# Reshaping a Three-Helix Minibinder against a HicB-like Protein

## The starting design

The target is a HicB-like protein from Pasteurellaceae, possibly one domain of a longer chain. HicB proteins are generally known as antitoxins that partner HicA toxins.

Target sequence: MATKQQPNIIYIDHYPAIVSYVPELKMFRGKFLNTTGYCDFIADSVVGLYQEGKISLDEYLADCRENGIVAFEQEKQKTFTLRYDETLSELVTQQAKARGISINHLIIEAIEQHLAQRL

The binder is a 64-residue helical minibinder.

Starting sequence: SRRDRELFLRRHAKRIVRYYFKFMARRGNTPEAFERFVRAYLGDELDPDLLRVALRFYREALRQ

Modelled complex:
């Protein structure tokens, strides 16, 4: 039975950072998500991790502001061509119509539900 | 841009040097120990240009 695993994410001023253990250093490294540049930090305790993360974040945001740099990347959509037979196409169309949503929305929802059940 | 990337690289290198002196230098303060720290800290993210700049800032910090 597979269980859902969450990465070690902490929040500093509402910004998410992923935390990992560095065995060679016996320390924890944090890295803020979706940054345009480098915004990471390291500490040997949980309290220290929040302290160092705040310092790194404040410095990073100030540098971006002073230099006119957008601090975080926008999430980008990916596209591909999906091929399926006529019978499935009719069912998908009927269900999307019945629910008042687009075919694209229905497919995304189905993928998300499938992945959530297996994670 | 290239200027933005160079700014980020220098800022990152200075932060790494600061962390080394804060957490690791008391256990052995040599260029070799510093390089091991940088490699462990960054792992697969290590950029040779970043290591070069970090070593330069490390040497500058020793003179203070």
């Amino acid at each position: 039975m597979a269980t859902k695993q969450q990465p070690n994410i902490i929040y500093i001023d509402h910004y998410p950072a992923i935390v990992s253990y560095v065995p060679e250093l016996k320390m924890f490294r944090g890295k803020f998500l979706n940054t345009t540049g480098y915004c990471d930090f390291i500490a040997d305790s949980v309290v220290g991790l929040y302290q160092e993360g705040k310092i790194s974040l404040d410095e990073y945001l100030a540098d971006c502001r002073e230099n006119g740099i957008v601090a975080f990347e926008q999430e980008k959509q990916k596209t591909f061509t999906l091929r399926y037979d006529e019978t499935l196409s009719e069912l998908v169309t009927q269900q999307a119509k019945a629910r008042g949503i687009s075919i694209n929305h229905l497919i995304i929802e189905a993928i998300e539900q499938h992945l959530a059940q297996r994670l | 841009s290239r200027r933005d990337r160079e700014l980020f690289l220098r800022r990152h290198a200075k932060r790494i040097v600061r962390y080394y002196f804060k957490f690791m230098a008391r256990r052995g303060n040599t260029p070799e120990a510093f390089e091991r720290f940088v490699r462990a800290y960054l792992g697969d993210e290590l950029d040779p240009d970043l290591l070069r700049v970090a070593l330069r800032f490390y040497r500058e910090a020793l003179r203070q």

Structures and effects here are all computed: each effect is an interface score from a structure prediction model, and no experiment has confirmed any of them.

In the modelled complex, helix 1 of the binder does most of the work. Its Phe8 sits among the target's Thr36, Gly37, Tyr60, Cys64 and Ile69. Arg11 and Arg15 pair with the acidic Asp63 and Asp40, while Arg18 and Lys22 pair with Glu59 and Glu52. Tyr19 and Phe23 cover the strand residues Phe41 and Ile42. On helix 2, Phe37 and Ala40 touch Leu25, and Tyr41 lies over Arg29, Asp40 and Ile42. Glu45, in the following loop, pairs with Arg29 and Lys31.

## 1. R15Y and F23L

Two helix 1 residues change together: Arg15 to tyrosine and Phe23 to leucine. The mutant is far inferior to the parent by the score. Arg15 loses its salt bridge with target Asp40 and its hydrogen bonds to Ser56 and the Tyr38 backbone; Tyr15 bonds to Glu59 instead. Leu23 keeps Met27 but loses Ile42 and Ala43. Lost charge and lost aromatic bulk may both contribute, and the pair cannot be separated. The starting design remains the parent.

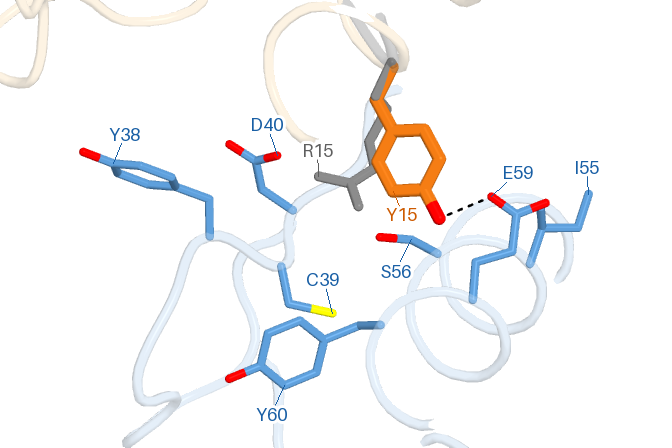
R15Y beside target residues Tyr38, Asp40, Ser56 and Glu59, with the old side chain gray, the new one orange and the target blue. Each close-up shows one of several predicted models, with close polar atoms joined by dashes; the description keeps to bonds found in a majority of the models.

## 2. F8S

Near the start of helix 1, Phe8 becomes serine. This mutation is predicted to destabilize the complex. The phenylalanine fills a pocket lined by Thr36, Gly37, Tyr60, Cys64 and Ile69, whereas Ser8 makes only slight contact with Gly37 and Tyr38. Serine is probably too small to replace the lost surface. The parent is unchanged.

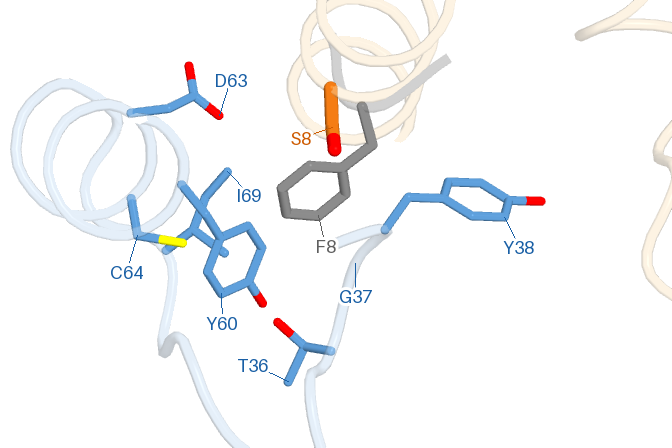
F8S near target residues Thr36, Gly37, Tyr60, Cys64 and Ile69.

## 3. R18K, A40S and E45G

This mutant combines R18K on helix 1, A40S on helix 2 and E45G in the loop. Together they are computed to be unfavorable. Lys18 no longer holds Glu59, and Gly45 has no side chain with which to pair with Arg29 and Lys31. Ser40 still touches Leu25. Elsewhere, Arg15 loses its salt bridge with Asp40. Missing charge pairs are a plausible cause, though no single mutation can be blamed. The parent stays.

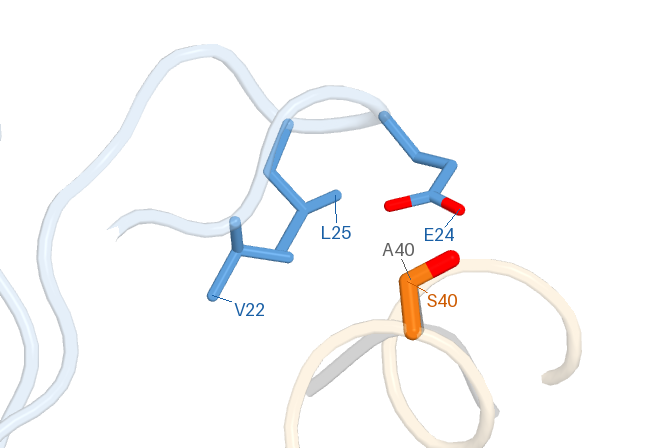
A40S near target residues Val22, Glu24 and Leu25.

## 4. F37M and Y41N

Both mutations fall on helix 2, where Phe37 becomes methionine and Tyr41 becomes asparagine. The result is a large predicted loss. In the parent, Phe37 covers Leu25, and Tyr41 lies on Arg29, Asp40 and Ile42 while hydrogen bonding to Asp40. The model does not place the mutant reliably, so its new contacts cannot be read. Removing two aromatic rings may weaken the helix's hold, but the shares are unknown. The parent is kept.

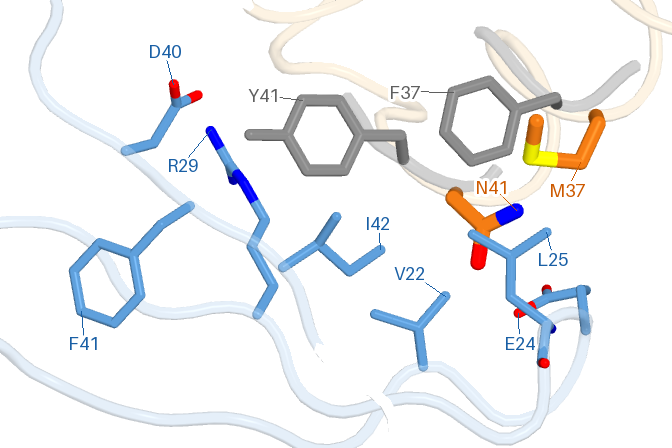
Y41N and F37M, laid onto the earlier design's pose, near target residues Leu25, Arg29, Asp40 and Ile42.

## 5. Y19F

Midway along helix 1, Tyr19 becomes phenylalanine, a change of one hydroxyl group. The mutant is superior by the score and becomes the new parent. Phe19 gives up the hydrogen bond to Glu52 but still covers Phe41 and Ile42, and now reaches Asp40. As the only mutation, it earns the gain; a likely reason is that this largely nonpolar patch suits a ring without a polar group.

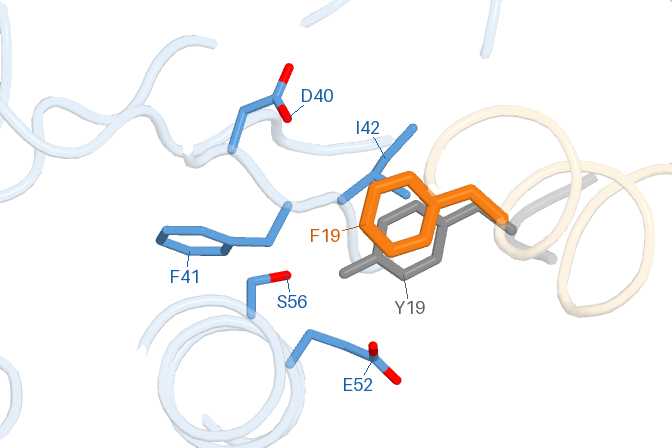
Y19F near target residues Asp40, Phe41, Ile42 and Glu52.

## 6. L7V

Leu7, one position before Phe8, is shortened to valine. The score is essentially unchanged. Val7 keeps its contact with Asn67 and adds one with Ile69, while Phe8 loses its touch on Tyr38. Both side chains are nonpolar and similar in size, which fits the neutral result. The Y19F design remains the parent.

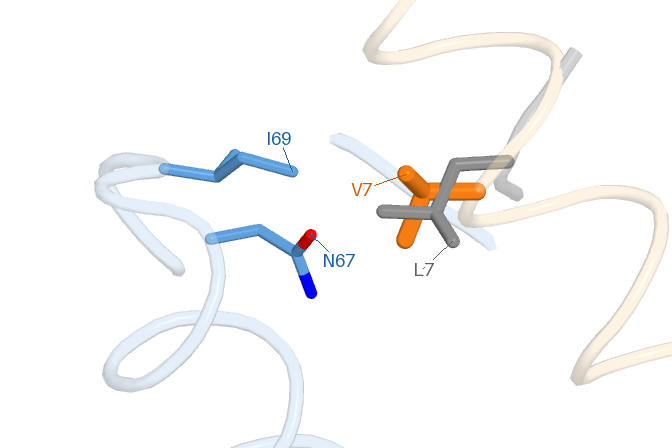
L7V near target residues Asn67 and Ile69.

## 7. Y41F and L42Q

On helix 2, Tyr41 becomes phenylalanine and its neighbor Leu42 becomes glutamine. The pair is computed to be neutral. Phe41 loses the hydrogen bond to Asp40 but still lies on Arg29, Asp40 and Ile42, and adds Phe41 of the target. Gln42, like Leu42, stays at the margin. Keeping the aromatic ring may be what preserves the site. Neither mutation is carried forward.

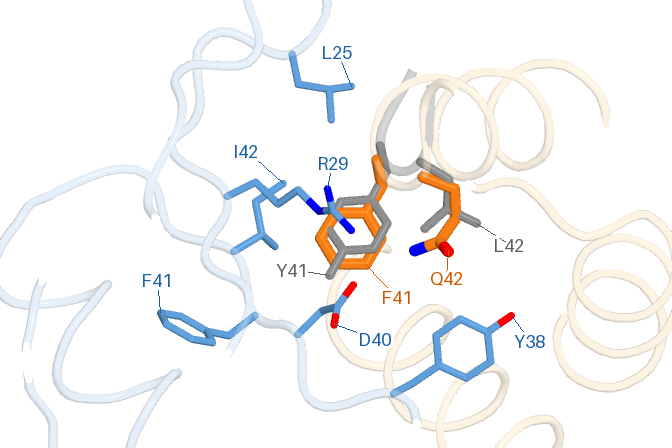
Y41F and L42Q near target residues Arg29, Tyr38, Asp40, Phe41 and Ile42.

## 8. D4E, F8H and Y41F

Here D4E and F8H on helix 1 join Y41F on helix 2. No clear predicted change follows. Glu4 keeps the contact with Ile69. His8 gives up Cys64 but stays against Thr36, Gly37, Tyr60 and Ile69, adding hydrogen bonds to Thr36 and the Gly37 backbone. New polar contacts may offset the lost nonpolar ones. The parent is still the Y19F design.

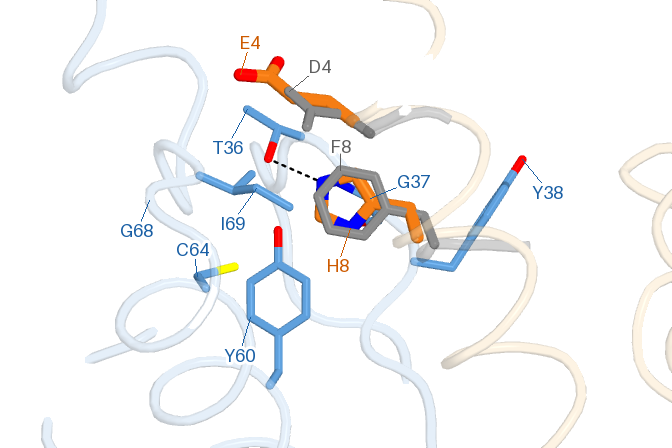
F8H and D4E near target residues Thr36, Gly37, Tyr60, Cys64 and Ile69.

## 9. E45D

In the loop after helix 2, Glu45 becomes aspartate, one methylene shorter. The mutant scores level with the parent. Asp45 retains both salt bridges, to Arg29 and Lys31, and loses only some side-chain packing against Lys31. The preserved negative charge is the simplest explanation. The mutation is not kept at this point.

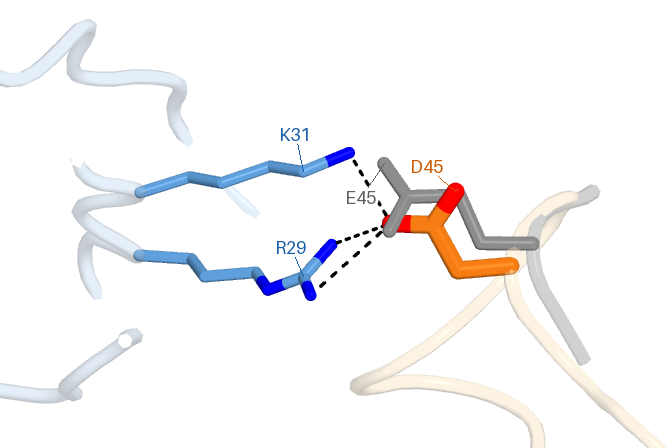
E45D near target residues Arg29 and Lys31.

## 10. H12A, Y41F and E45D

Three mutations are combined: H12A on helix 1, Y41F on helix 2 and E45D in the loop. The combination is predicted to stabilize the complex, and all three pass into the new parent. Ala12 keeps Tyr38 but drops His12's contact and hydrogen bond with Asp40. Phe41 again trades a hydrogen bond for wider ring contact. Asp45 keeps its salt bridges, although it also sits near the like-charged Asp40. E45D alone was neutral, but the contacts do not show which mutation, or which combination, produces the gain.

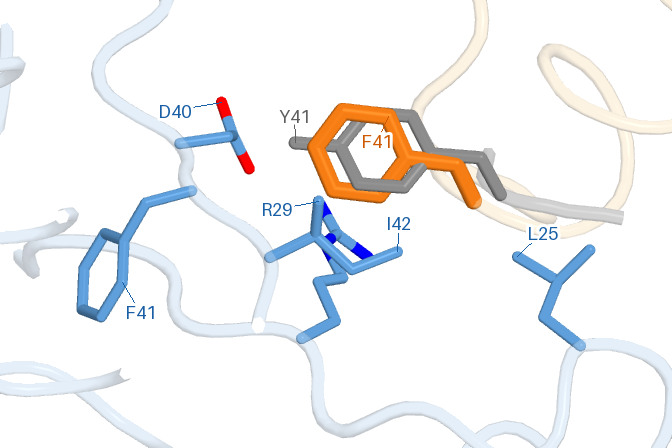
Y41F near target residues Leu25, Arg29, Asp40, Phe41 and Ile42.

## 11. L42M

Leu42 on helix 2 is replaced by methionine. The effect is negligible by the score. Met42 keeps the backbone hydrogen bond to Arg29 and the contact with Asp40, and it also reaches Tyr38. Two backbone hydrogen bonds to Tyr38, from Asp45 and Asp47, disappear. One nonpolar side chain seems to serve here as well as another. The parent stands.

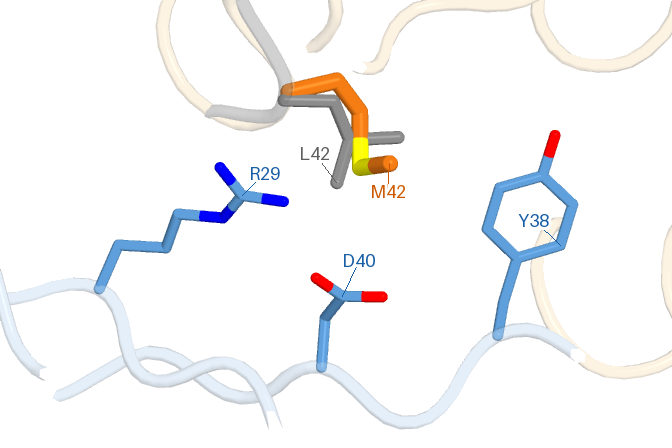
L42M near target residues Arg29, Tyr38 and Asp40.

## 12. L7V and F8H

Neighboring helix 1 residues change together, Leu7 to valine and Phe8 to histidine. The pair is computed to be favorable, and both mutations join the parent. Val7 touches Asn67 and Ile69. His8 gives up Cys64 and Ile69 but gains a hydrogen bond to Thr36 while staying against Gly37 and Tyr60. Histidine's polarity may suit Thr36, yet L7V alone was neutral in an earlier parent, so the gain belongs to the pair.

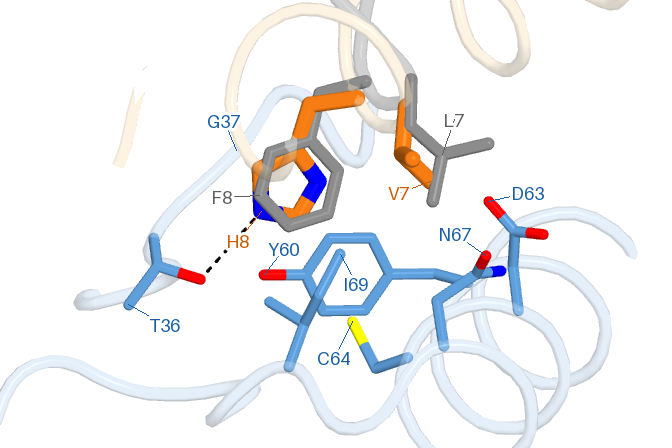
F8H and L7V near target residues Thr36, Gly37, Tyr60, Asn67 and Ile69.

## 13. H8W

His8 becomes tryptophan, the largest aromatic residue. The mutant is inferior by the score. Trp8 lies on Thr36, Gly37 and Ile69 but loses the hydrogen bond to Thr36 and the contact with Tyr60. Arg11 also loses its contacts with Tyr60 and the Tyr38 backbone. The larger ring probably fits less well here. His8 remains in the parent.

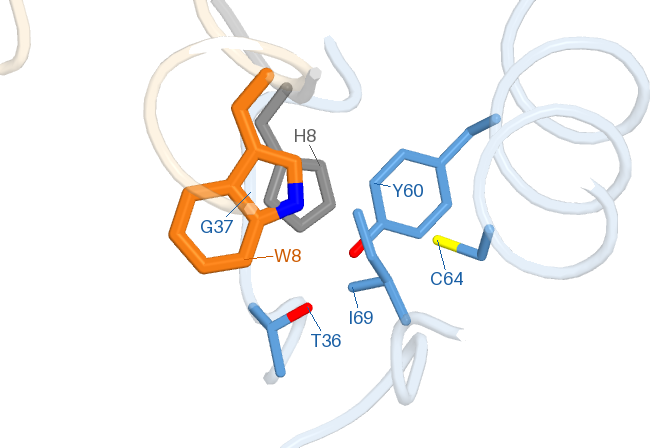
H8W near target residues Thr36, Gly37, Tyr60 and Ile69.

## 14. H8F, F19Y and F41Q

Three positions change: H8F and F19Y on helix 1, and F41Q on helix 2. A large predicted loss results. Phe8 recovers Cys64 and Ile69 without the bond to Thr36, and Tyr19 regains its hydrogen bond to Glu52. Gln41 keeps only Ile42 under its side chain, losing Arg29, Asp40 and Phe41. The missing ring at 41 is a reasonable suspect, but the mutations are not separated. The parent is unchanged.

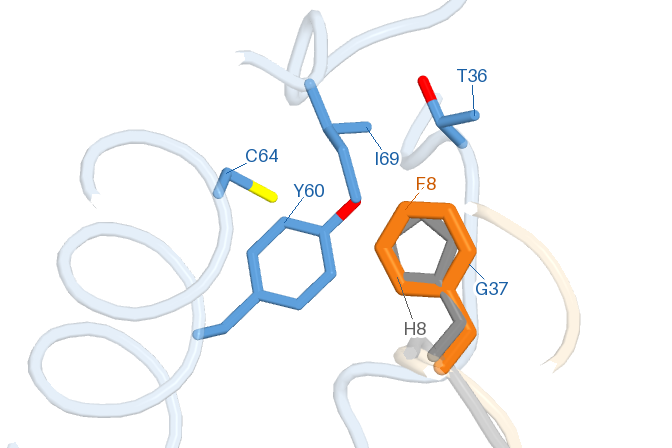
H8F near target residues Thr36, Gly37, Tyr60, Cys64 and Ile69.

## 15. R18Y

On helix 1, Arg18 becomes tyrosine. The score barely moves. The salt bridge with Glu59 is gone, but Tyr18 packs against Glu52 and hydrogen bonds to it. One polar interaction with an acidic residue appears to make up for another. Arg18 is retained.

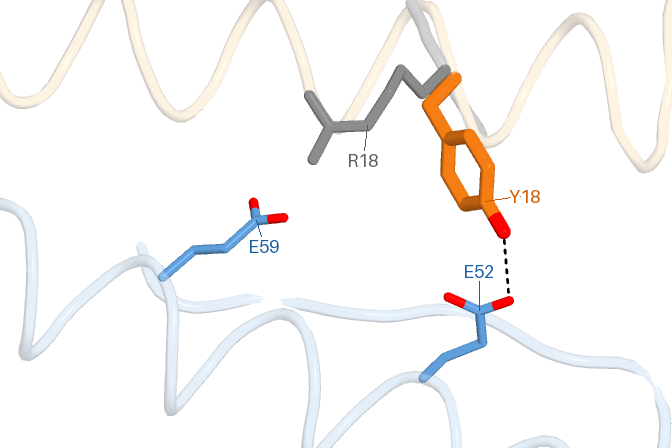
R18Y near target residues Glu52 and Glu59.

## 16. R18F, F41I and D45V

This mutant carries R18F on helix 1, F41I on helix 2 and D45V in the loop. It is predicted to destabilize the complex strongly. Phe18 only grazes Glu52, Ile41 loses its side-chain contacts with the strands, and Val45 cannot pair with Arg29 or Lys31. Replacing charged groups with nonpolar ones probably hurts, though the three effects are entangled. The parent survives.

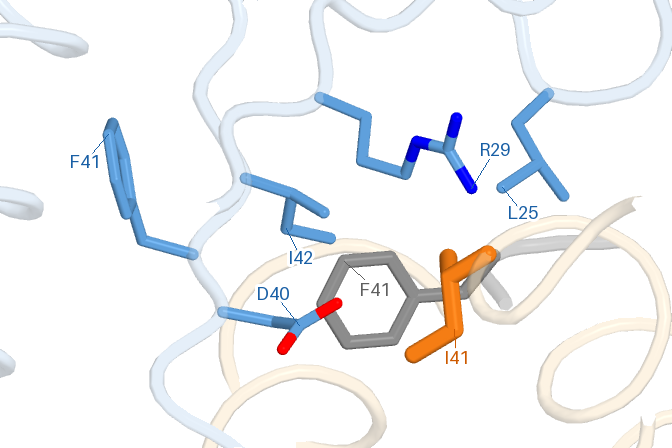
F41I near target residues Arg29, Asp40, Phe41 and Ile42.

## The final design

The best design carries L7V, F8H, H12A, Y19F, Y41F and E45D, and is far superior to the starting design by the score.

Final sequence: SRRDREVHLRRAAKRIVRFYFKFMARRGNTPEAFERFVRAFLGDDLDPDLLRVALRFYREALRQ

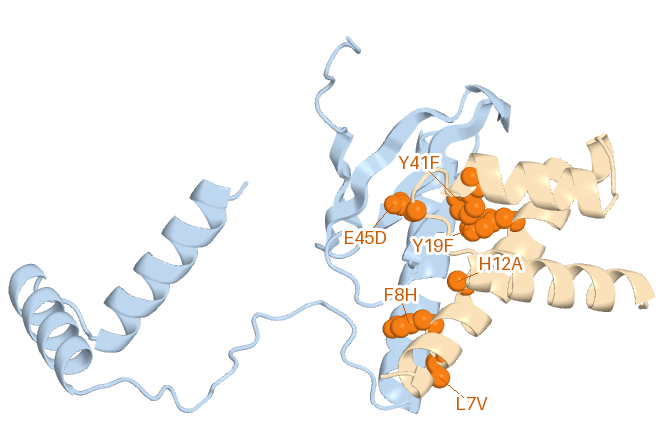
The whole final complex, with the target pale blue, the binder pale orange and the side chains that differ from the start shown as orange spheres.

## What this target wants from a binder

The predictions favor a helix whose nonpolar face covers Phe41 and Ile42 of the target, flanked by charges that answer its acidic residues. Position 19 gives the clearest lesson: phenylalanine outscores tyrosine when nothing else changes.

Position 8 needs a ring of moderate size. Serine is worse than phenylalanine, and tryptophan worse than histidine; histidine's edge over phenylalanine is seen only alongside L7V.

Position 41 appears to need an aromatic side chain. Phenylalanine is accepted in every combination tried, while asparagine, glutamine and isoleucine all occur in mutants with large losses, each accompanied by other changes. Phe23 and Phe37 are also best kept, on similarly shared evidence.

Position 45 calls for a negative charge facing Arg29 and Lys31. Aspartate and glutamate score alike, whereas glycine and valine appear only in losing combinations. Arg15 seems worth keeping near the target's acids and Ser56. Position 18 accepts arginine or tyrosine, both able to engage an acidic residue; lysine and phenylalanine there come only with combined losses.

Positions 7 and 42 tolerate modest nonpolar swaps, and the value of alanine at 12 remains unresolved. What the predictions advise against is stripping rings from the strand-facing surface or charges from its rim.